How do you get a small protein to grip a surface that is part exposed strand and part helix? On this site of ribonuclease PH from Pseudomonadota, the strand offers backbone hydrogen bonds and acidic side chains, while the neighbouring helices present small and apolar residues. A 69-residue minibinder has to accommodate both kinds of chemistry.

Target: MIGRSLRSVVDLPALGEISITLDCDVLNADGGTRCASITGAWVALRLALGKLVAAHVLRQLPLRGQVAAVSCGLTEAGPVLDLDYAEDSAAAADTNFVLTADRRIVEIQATAEDAPFMEDSFTAMFDLARQGVSVLFDAQTAAVNAAEGH

Starting binder: GTVWFLVPPGYAVEFDEDTLRFDVRPISPEEYEEVAADFDEVEDGGPELRVRQRTPASRARAERRAARR

The predicted pose of the binder on its target:
Amino acid sequence: MIGRSLRSVVDLPALGEISITLDCDVLNADGGTRCASITGAWVALRLALGKLVAAHVLRQLPLRGQVAAVSCGLTEAGPVLDLDYAEDSAAAADTNFVLTADRRIVEIQATAEDAPFMEDSFTAMFDLARQGVSVLFDAQTAAVNAAEGH
Amino acid sequence: GTVWFLVPPGYAVEFDEDTLRFDVRPISPEEYEEVAADFDEVEDGGPELRVRQRTPASRARAERRAARR
Repeated sequence: MIGRSLRSVVDLPALGEISITLDCDVLNADGGTRCASITGAWVALRLALGKLVAAHVLRQLPLRGQVAAVSCGLTEAGPVLDLDYAEDSAAAADTNFVLTADRRIVEIQATAEDAPFMEDSFTAMFDLARQGVSVLFDAQTAAVNAAEGH
Repeated sequence: GTVWFLVPPGYAVEFDEDTLRFDVRPISPEEYEEVAADFDEVEDGGPELRVRQRTPASRARAERRAARR
């Protein structure tokens, strides 16, 4: 899942014979760890590829852009970016969004818990997810810049 | 939750989804080799991009090794 999401923004042919290995350790396995793993793994991958470009192993960065993931639950009060809410078992729906910075969709998982939810509720969750990943894209950019000395 | 990544050539990246904070630091080849031994491949990323994760069993092994120091 992490690898598939990352592959969606990597120009794999440009890697040639290079293989990148990411070692992921989840320190607090609460829920939403998959989304956090995708968001964090992009930064690690970006930094690794950036070093290969700086070392002239690659001519250019083989990334199409950023990818990040968020979870969104549907509660009685509406959509919430929070899989770890107090009434988690009472949520009407649970969705996961994997989105790119250029507004493309890598993956959407949406499941109604008991009763089906309205299409308008999905739209509201998606709008909230778009706002959520925008914050994550900024955080990813800041982390890369800090690590590379920008 | 908090996730932690190791990637050649030599970064450790920590991400805390609750605070939205990254902590990135260089990691020596020696430190990488010590930590990397405890990862199992549990997620398919394809041959060009491999993702390895710690399982509960491999985490227990890592904790026992750290305790013997």

All structures and binding outcomes here are predictions, untested by experiment. A script chooses the substitutions, and each step is compared with the incumbent, the best design so far. Substitutions always refer to the binder.

At the start, binder residues 48–54 run along the target strand from I20 to D25, with the binder's R52 and R54 forming salt bridges to target D23 and D25. The binder's Y11, V13, F15, F22 and V24 lie against the target helices.

Step 1 is A36→S, and computed binding is essentially unchanged. This position in the binder's first helix only grazes target D23 with either side chain, so the added hydroxyl seems to have little to work with. The starting design remains the incumbent.

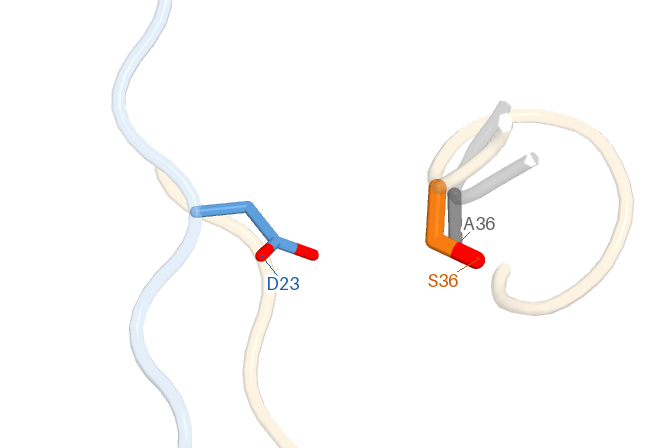
A36→S near target D23, with the old side chain in gray, the new one in orange and target residues in blue. Here and below, any dashes link polar atoms that lie close in one sampled model; the text goes by what most predictions agree on, which may be fewer bonds.

Step 2, V7→I + G45→D + Q53→F, gives a predicted loss. Two of the larger side chains find apolar partners, I7 on target L22 and A44 and F53 on target I2 and C24. However, D45 only brushes target R7, and the binder's R54 loses its backbone pairing with target C24. No single substitution can be blamed, and the set is dropped.

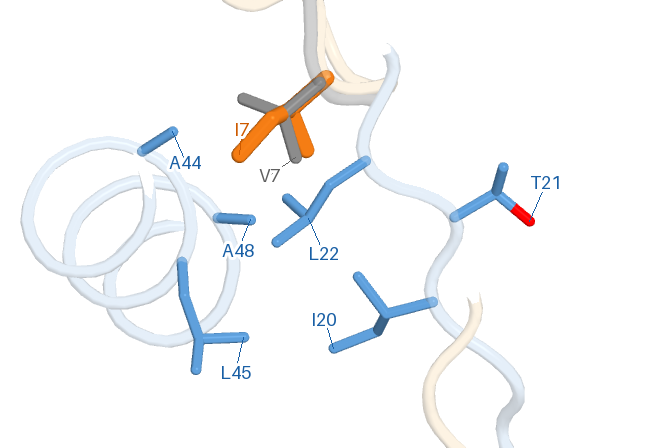
V7→I among target I20, T21, L22, A44, L45 and A48.

With V7→F + L49→V + R54→E in step 3, computed binding goes down. The variant has no reliable pose, so any explanation rests on the old contacts. Valine shortens a side chain that rested on target L6, I20 and L22, and glutamate puts a negative charge where arginine paired with target D25. Either could hurt, as could the extra bulk at position 7.

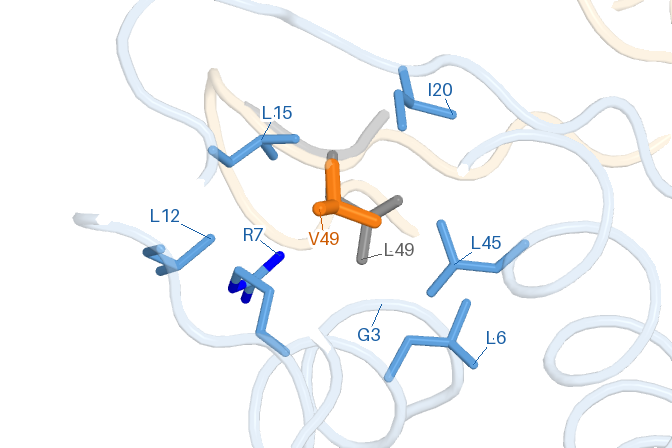
L49→V near target L6, R7, I20 and L45.

Step 4 tries E17→Y, which is predicted to be tolerated. The tyrosine keeps this loop's contact with target A36 and adds hydrogen bonds to target D30 and T33. Exposed polar groups already bond well with water, which may be why the new contacts bring no clear advantage. E17 stays.

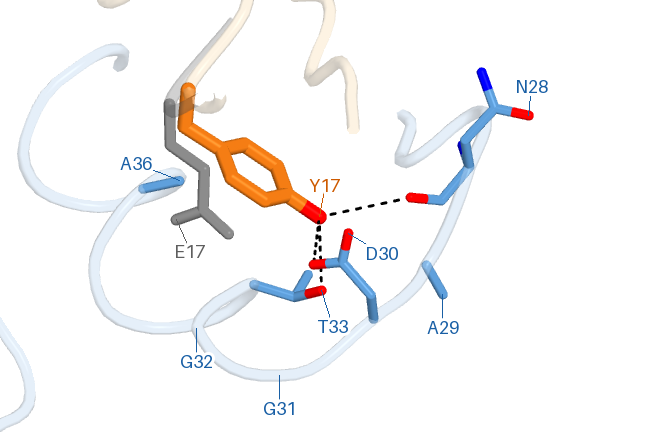
E17→Y beside target D30, T33 and A36.

Step 5 combines G46→N + E48→T + Q53→F for a predicted gain. N46 settles against target R7. T48 keeps the backbone pairing with target I20 and now touches target L12 and L15, which plausibly suit threonine's methyl group better than a carboxylate. F53 covers target I2 and C24, which glutamine hardly reached.

Nearby, the binder's D44 gains a salt bridge to target R7, although R54 loses its backbone bond to target C24. F53 made the same contacts in step 2, so the credit belongs to the combination. All three substitutions enter the new incumbent.

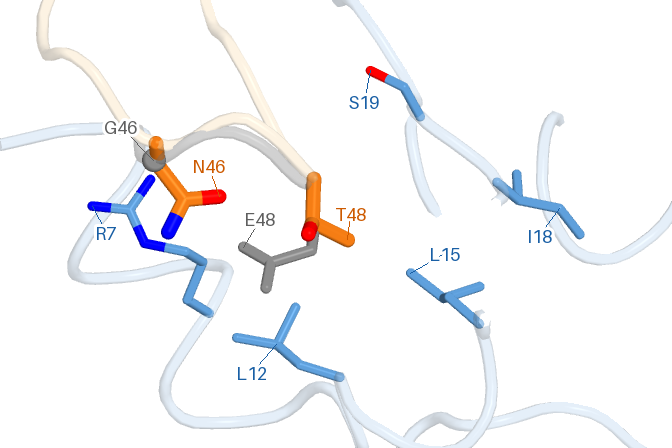
E48→T and G46→N near target R7, L12, L15, I18 and S19.

W4→V, in step 6, leaves computed binding about level. Both residues pair with the backbone of target D25 and lean on target L27. In this arrangement the large indole apparently does little that valine cannot, and the incumbent keeps W4.

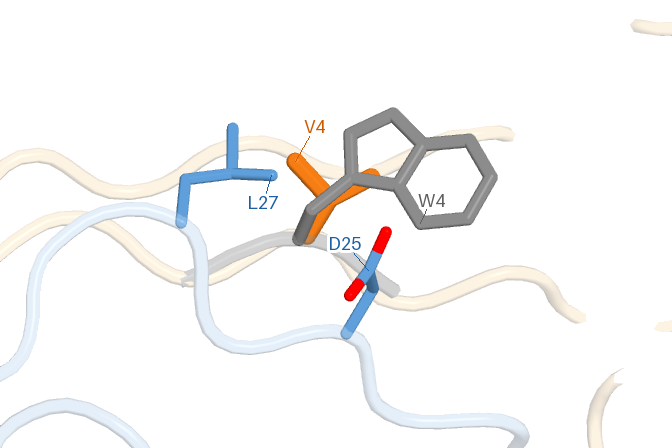
W4→V beside target D25 and L27.

Step 7, F5→R, is predicted to be severely damaging. The phenylalanine lies on target C24, S37, G40, A41 and A44, an uncharged patch between strand and helix. The arginine variant cannot be placed with confidence. Most likely the patch offers nothing to compensate for stripping water from a charged group, and the substitution is discarded.

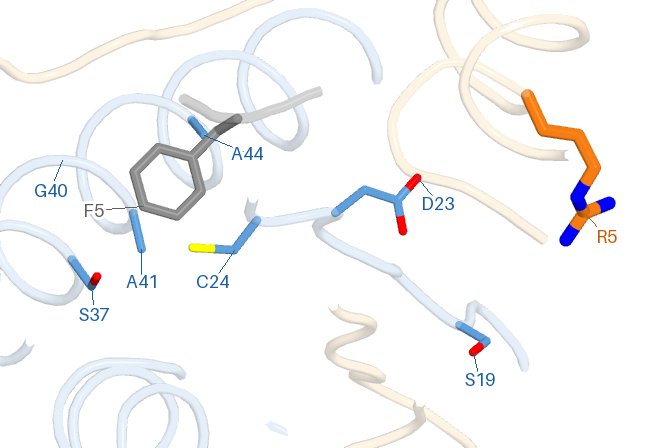
F5→R overlaid on the earlier pose, among target C24, S37, G40, A41 and A44.

F5→R + L6→V + R54→H brings a large predicted loss in step 8. R5 has left the helix patch and only skims target D23, C24 and D25. V6 preserves the backbone bond to target D23, while H54 touches target D25 without a salt bridge. Since F5→R alone produces a large drop, it is the leading suspect. None of these is kept.

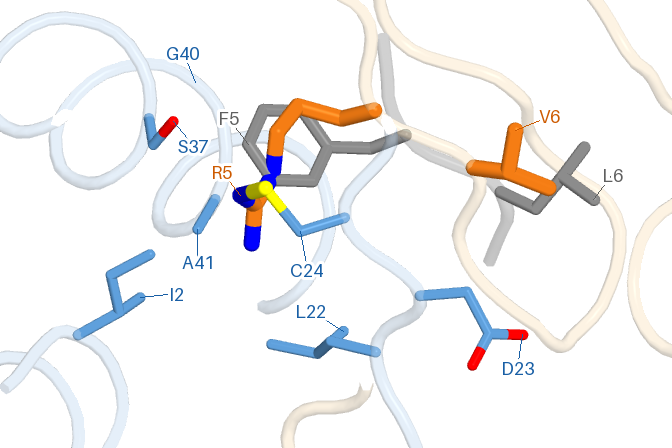
F5→R and L6→V near target L22, D23, C24, S37, G40 and A41.

Step 9 isolates R54→H, and computed binding falls. Histidine still sits against target D25, but it is shorter and mostly neutral, and the salt bridge disappears. That suggests the charge pairing matters here, in line with the glutamate variant of step 3. R54 stays.

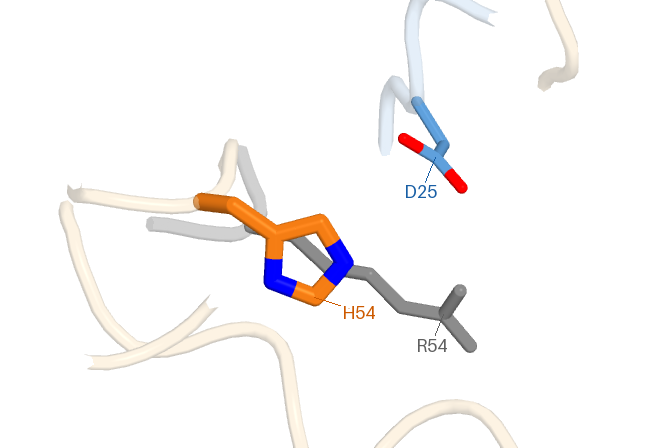
R54→H next to target D25.

In step 10, L6→V + A36→K + F39→M is predicted to be damaging. V6 loses the backbone bond to target D23, and K36 finds no stable partner. M39 touches only target D23, whereas the aromatic ring spanned D23 through D25. Thinner coverage of the strand is a reasonable explanation, but the effects cannot be separated. The incumbent stands.

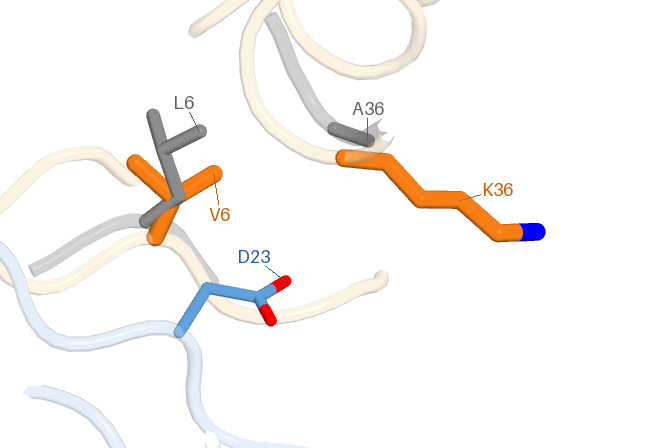
L6→V and A36→K with target D23.

Step 11, L20→K, makes no appreciable difference to computed binding. The lysine's hydrocarbon stem takes over leucine's contact with target L136, and its tip forms a salt bridge with target D82. The position seems to accept either chemistry, and L20 is retained.

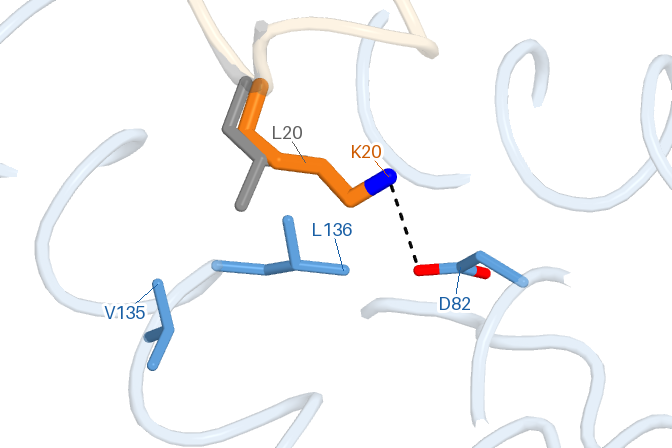
L20→K near target D82, V135 and L136.

Step 12 is L6→V alone, and computed binding goes up. The binder's first strand rearranges: position 6 gives up its backbone bond to target D23 and packs against target L22, A44 and A48. The binder's W4 moves onto the patch around target C24, S37, G40 and A41, and V7 pairs with target T21.

Valine favors strand conformations and may fit this apolar spot well, but the gain probably reflects the whole repositioning. This packing is absent from steps 8 and 10, where V6 has other substitutions for company. The variant becomes the incumbent.

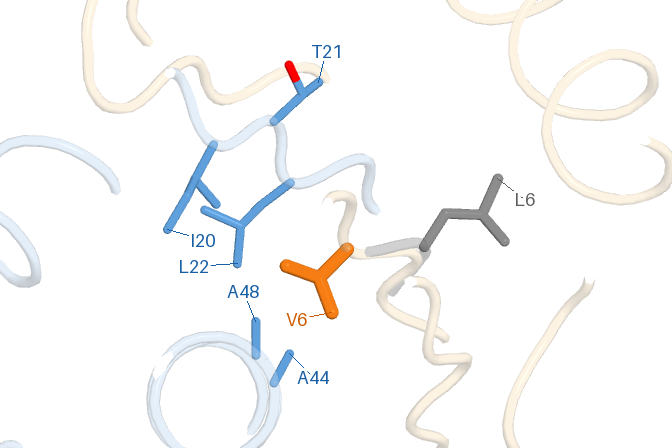
L6→V near target L22, A44 and A48, with the old binder overlaid on the new pose.

For step 13, T2→Y + V13→E + L49→Y, the result is a steep predicted loss. No dependable pose emerges. In the incumbent, T2 touches target C24 and S37, V13 rests on target V43 and A44, and L49 nestles among target L6, I20, L22 and L45. A charge on the apolar helix face or crowding by either tyrosine could explain the drop, and the set is abandoned.

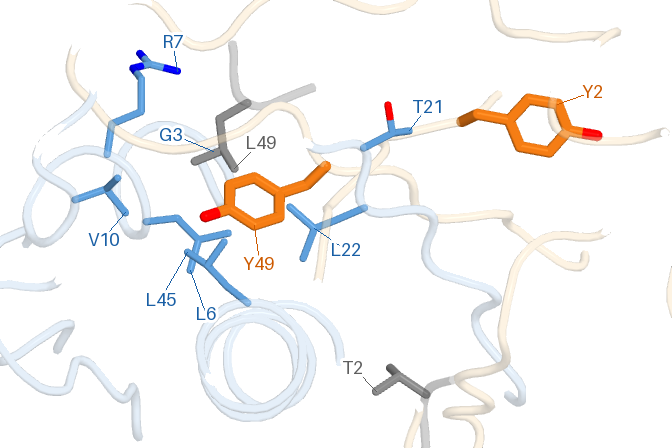
L49→Y and T2→Y overlaid on the earlier pose, near target L6, R7, L22 and L45.

Step 14, W4→V + V7→I + P8→A, is predicted to be advantageous. The first strand shifts register, meaning that its residues take new partners along the target. I7 pairs with target D23, where V7 paired with T21. V4 touches target V26, A36 and S37, and A8 rests on target A44, whereas proline lay on target I20. The binder's T2 reaches the backbone of target D30 and G31.

Removing proline frees a backbone NH, and removing tryptophan leaves room for V6 on target C24, G40, A41 and A44. Either might help the strand settle, though neither is tested alone in this background. All three are carried forward.

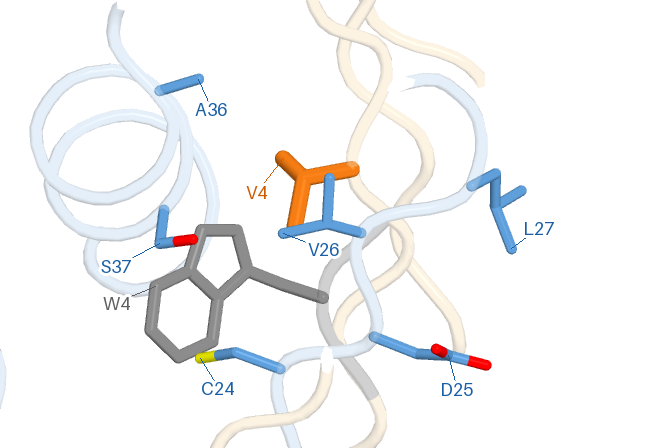
W4→V near target V26, A36 and S37, with the old binder overlaid on the new pose.

R59→K in step 15 is predicted to be neutral. The arginine, in the binder's second helix, forms a salt bridge with target D25, while lysine makes no lasting contact. This bridge appears more dispensable than the one from R54 to the same aspartate. The incumbent keeps R59.

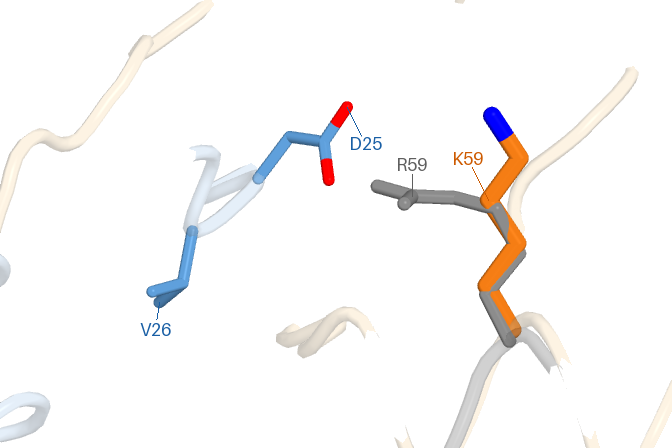
R59→K near target D25 and V26.

Step 16 tests T2→R, and computed binding drops. Threonine's hydrogen bonds to the backbone of target D30 and G31 give way to a salt bridge with D30 and a backbone hydrogen bond to target G32. Elsewhere, the binder's T55 loses contact with target V26. The exchange looks reasonable on paper, so the contacts do not really explain the result. T2 stays.

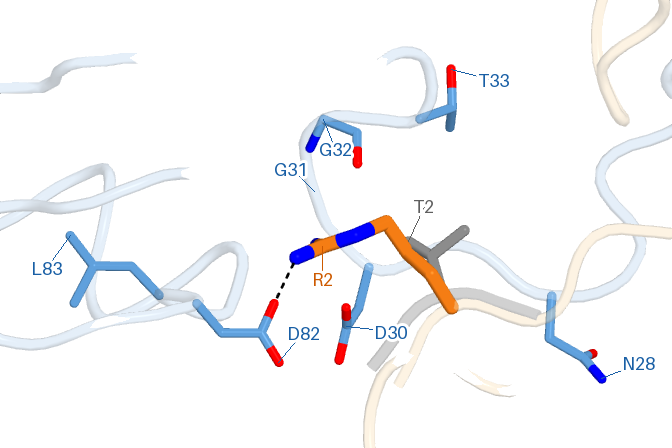
T2→R beside target D30, G31, G32 and T33.

With V6→F, step 17 yields a predicted loss. The ring covers the same target C24, G40, A41 and A44 as valine and adds S37, but the binder's F15 loses target L136 and T2 loses its bond to target G31. This patch accommodated F5 in the earlier register, so the trouble may be how a ring fits from position 6. V6 is kept.

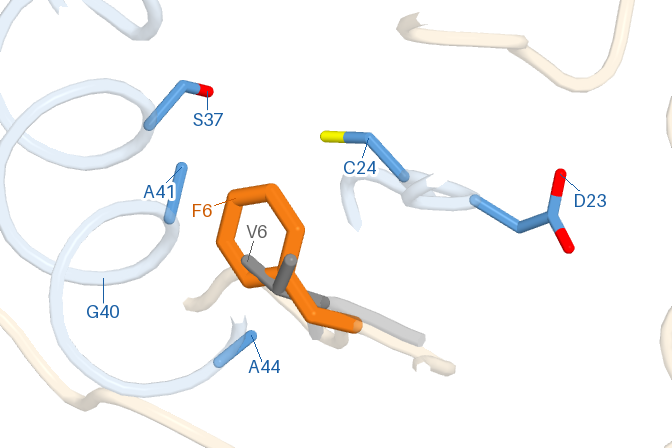
V6→F against target C24, S37, G40, A41 and A44.

Step 18 repeats A36→S in the current background, and computed binding rises. Serine still scarcely reaches target D23. The differences lie elsewhere: the binder's E17, F22 and E43 gain contact with target A36, G40 and M1 respectively, while T2 loses its hydrogen bonds to the D30–G31 loop. Local contacts do not account for the gain, which may be an indirect effect on the pose. S36 joins the incumbent.

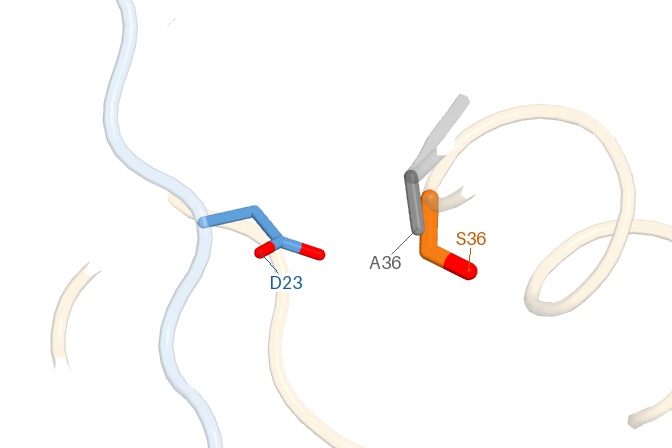
A36→S beside target D23.

Step 19, V3→W + V24→W + F39→K, sends computed binding down. W3 keeps valine's backbone pairing and packing with target L27 and N28. W24 holds target A147 but loses target L47, and K39 abandons the D23–D25 stretch despite its complementary charge. The binder's V51 and F53 also come away from target C24. As in step 10, replacing F39 accompanies a loss without being isolated, and the variant is set aside.

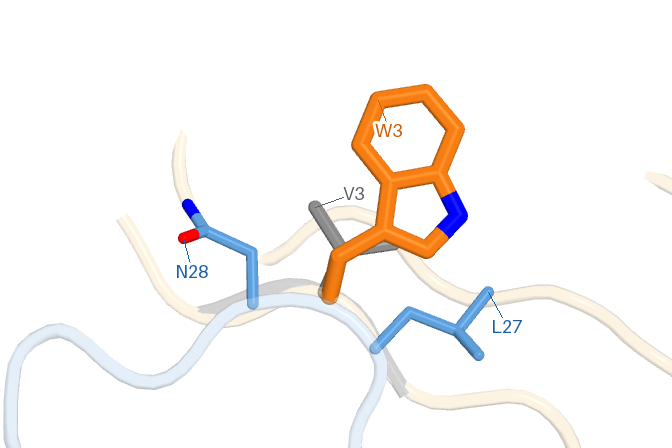
V3→W beside target L27 and N28.

The best design is therefore the incumbent from step 18, carrying W4→V + L6→V + V7→I + P8→A + A36→S + G46→N + E48→T + Q53→F. Its modelled interface is confident, and its predicted binding is far better than at the start.

Final binder: GTVVFVIAPGYAVEFDEDTLRFDVRPISPEEYEEVSADFDEVEDGNPTLRVRFRTPASRARAERRAARR

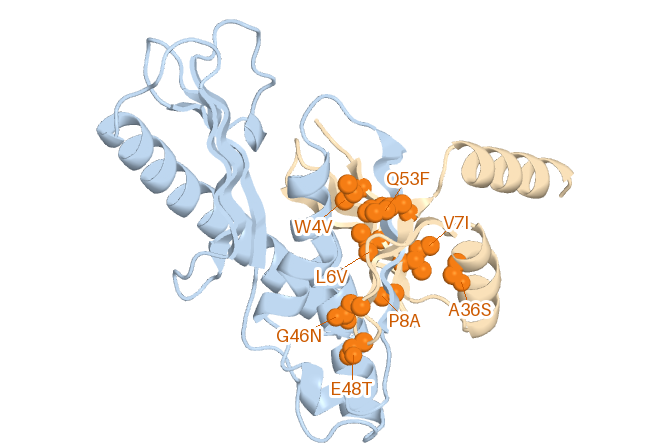
The final complex, with the target in pale blue, the binder in pale orange and side chains that differ from the start as orange spheres.

For this target, the predictions favor backbone pairing from two binder strands. V3, F5 and I7 follow the target from N28 back to D23, while T48, R50 and R52 pair with target I20, L22 and C24. The patch around target C24, A41 and A44 suits an apolar side chain sized to the register, here V6. The favored design also lays Y11, V13, F15, F22 and V24 on the helices, F39 across target D23–D25, L49 against target L6, I20 and L22, and F53 on target I2 and C24.

Among charged contacts, R54 with target D25 has the most direct support, with R52 to target D23 and D44 to target R7 also present. The predictions argue against putting charge on the apolar patch, enlarging position 6 to phenylalanine, placing arginine at position 2 or giving up the positive charge at 54. More tentatively, they discourage replacing V13, F39 or L49. Extra polar contacts at the rim bring no predicted benefit by themselves, and any substitution in the first strand needs judging in the register it actually adopts.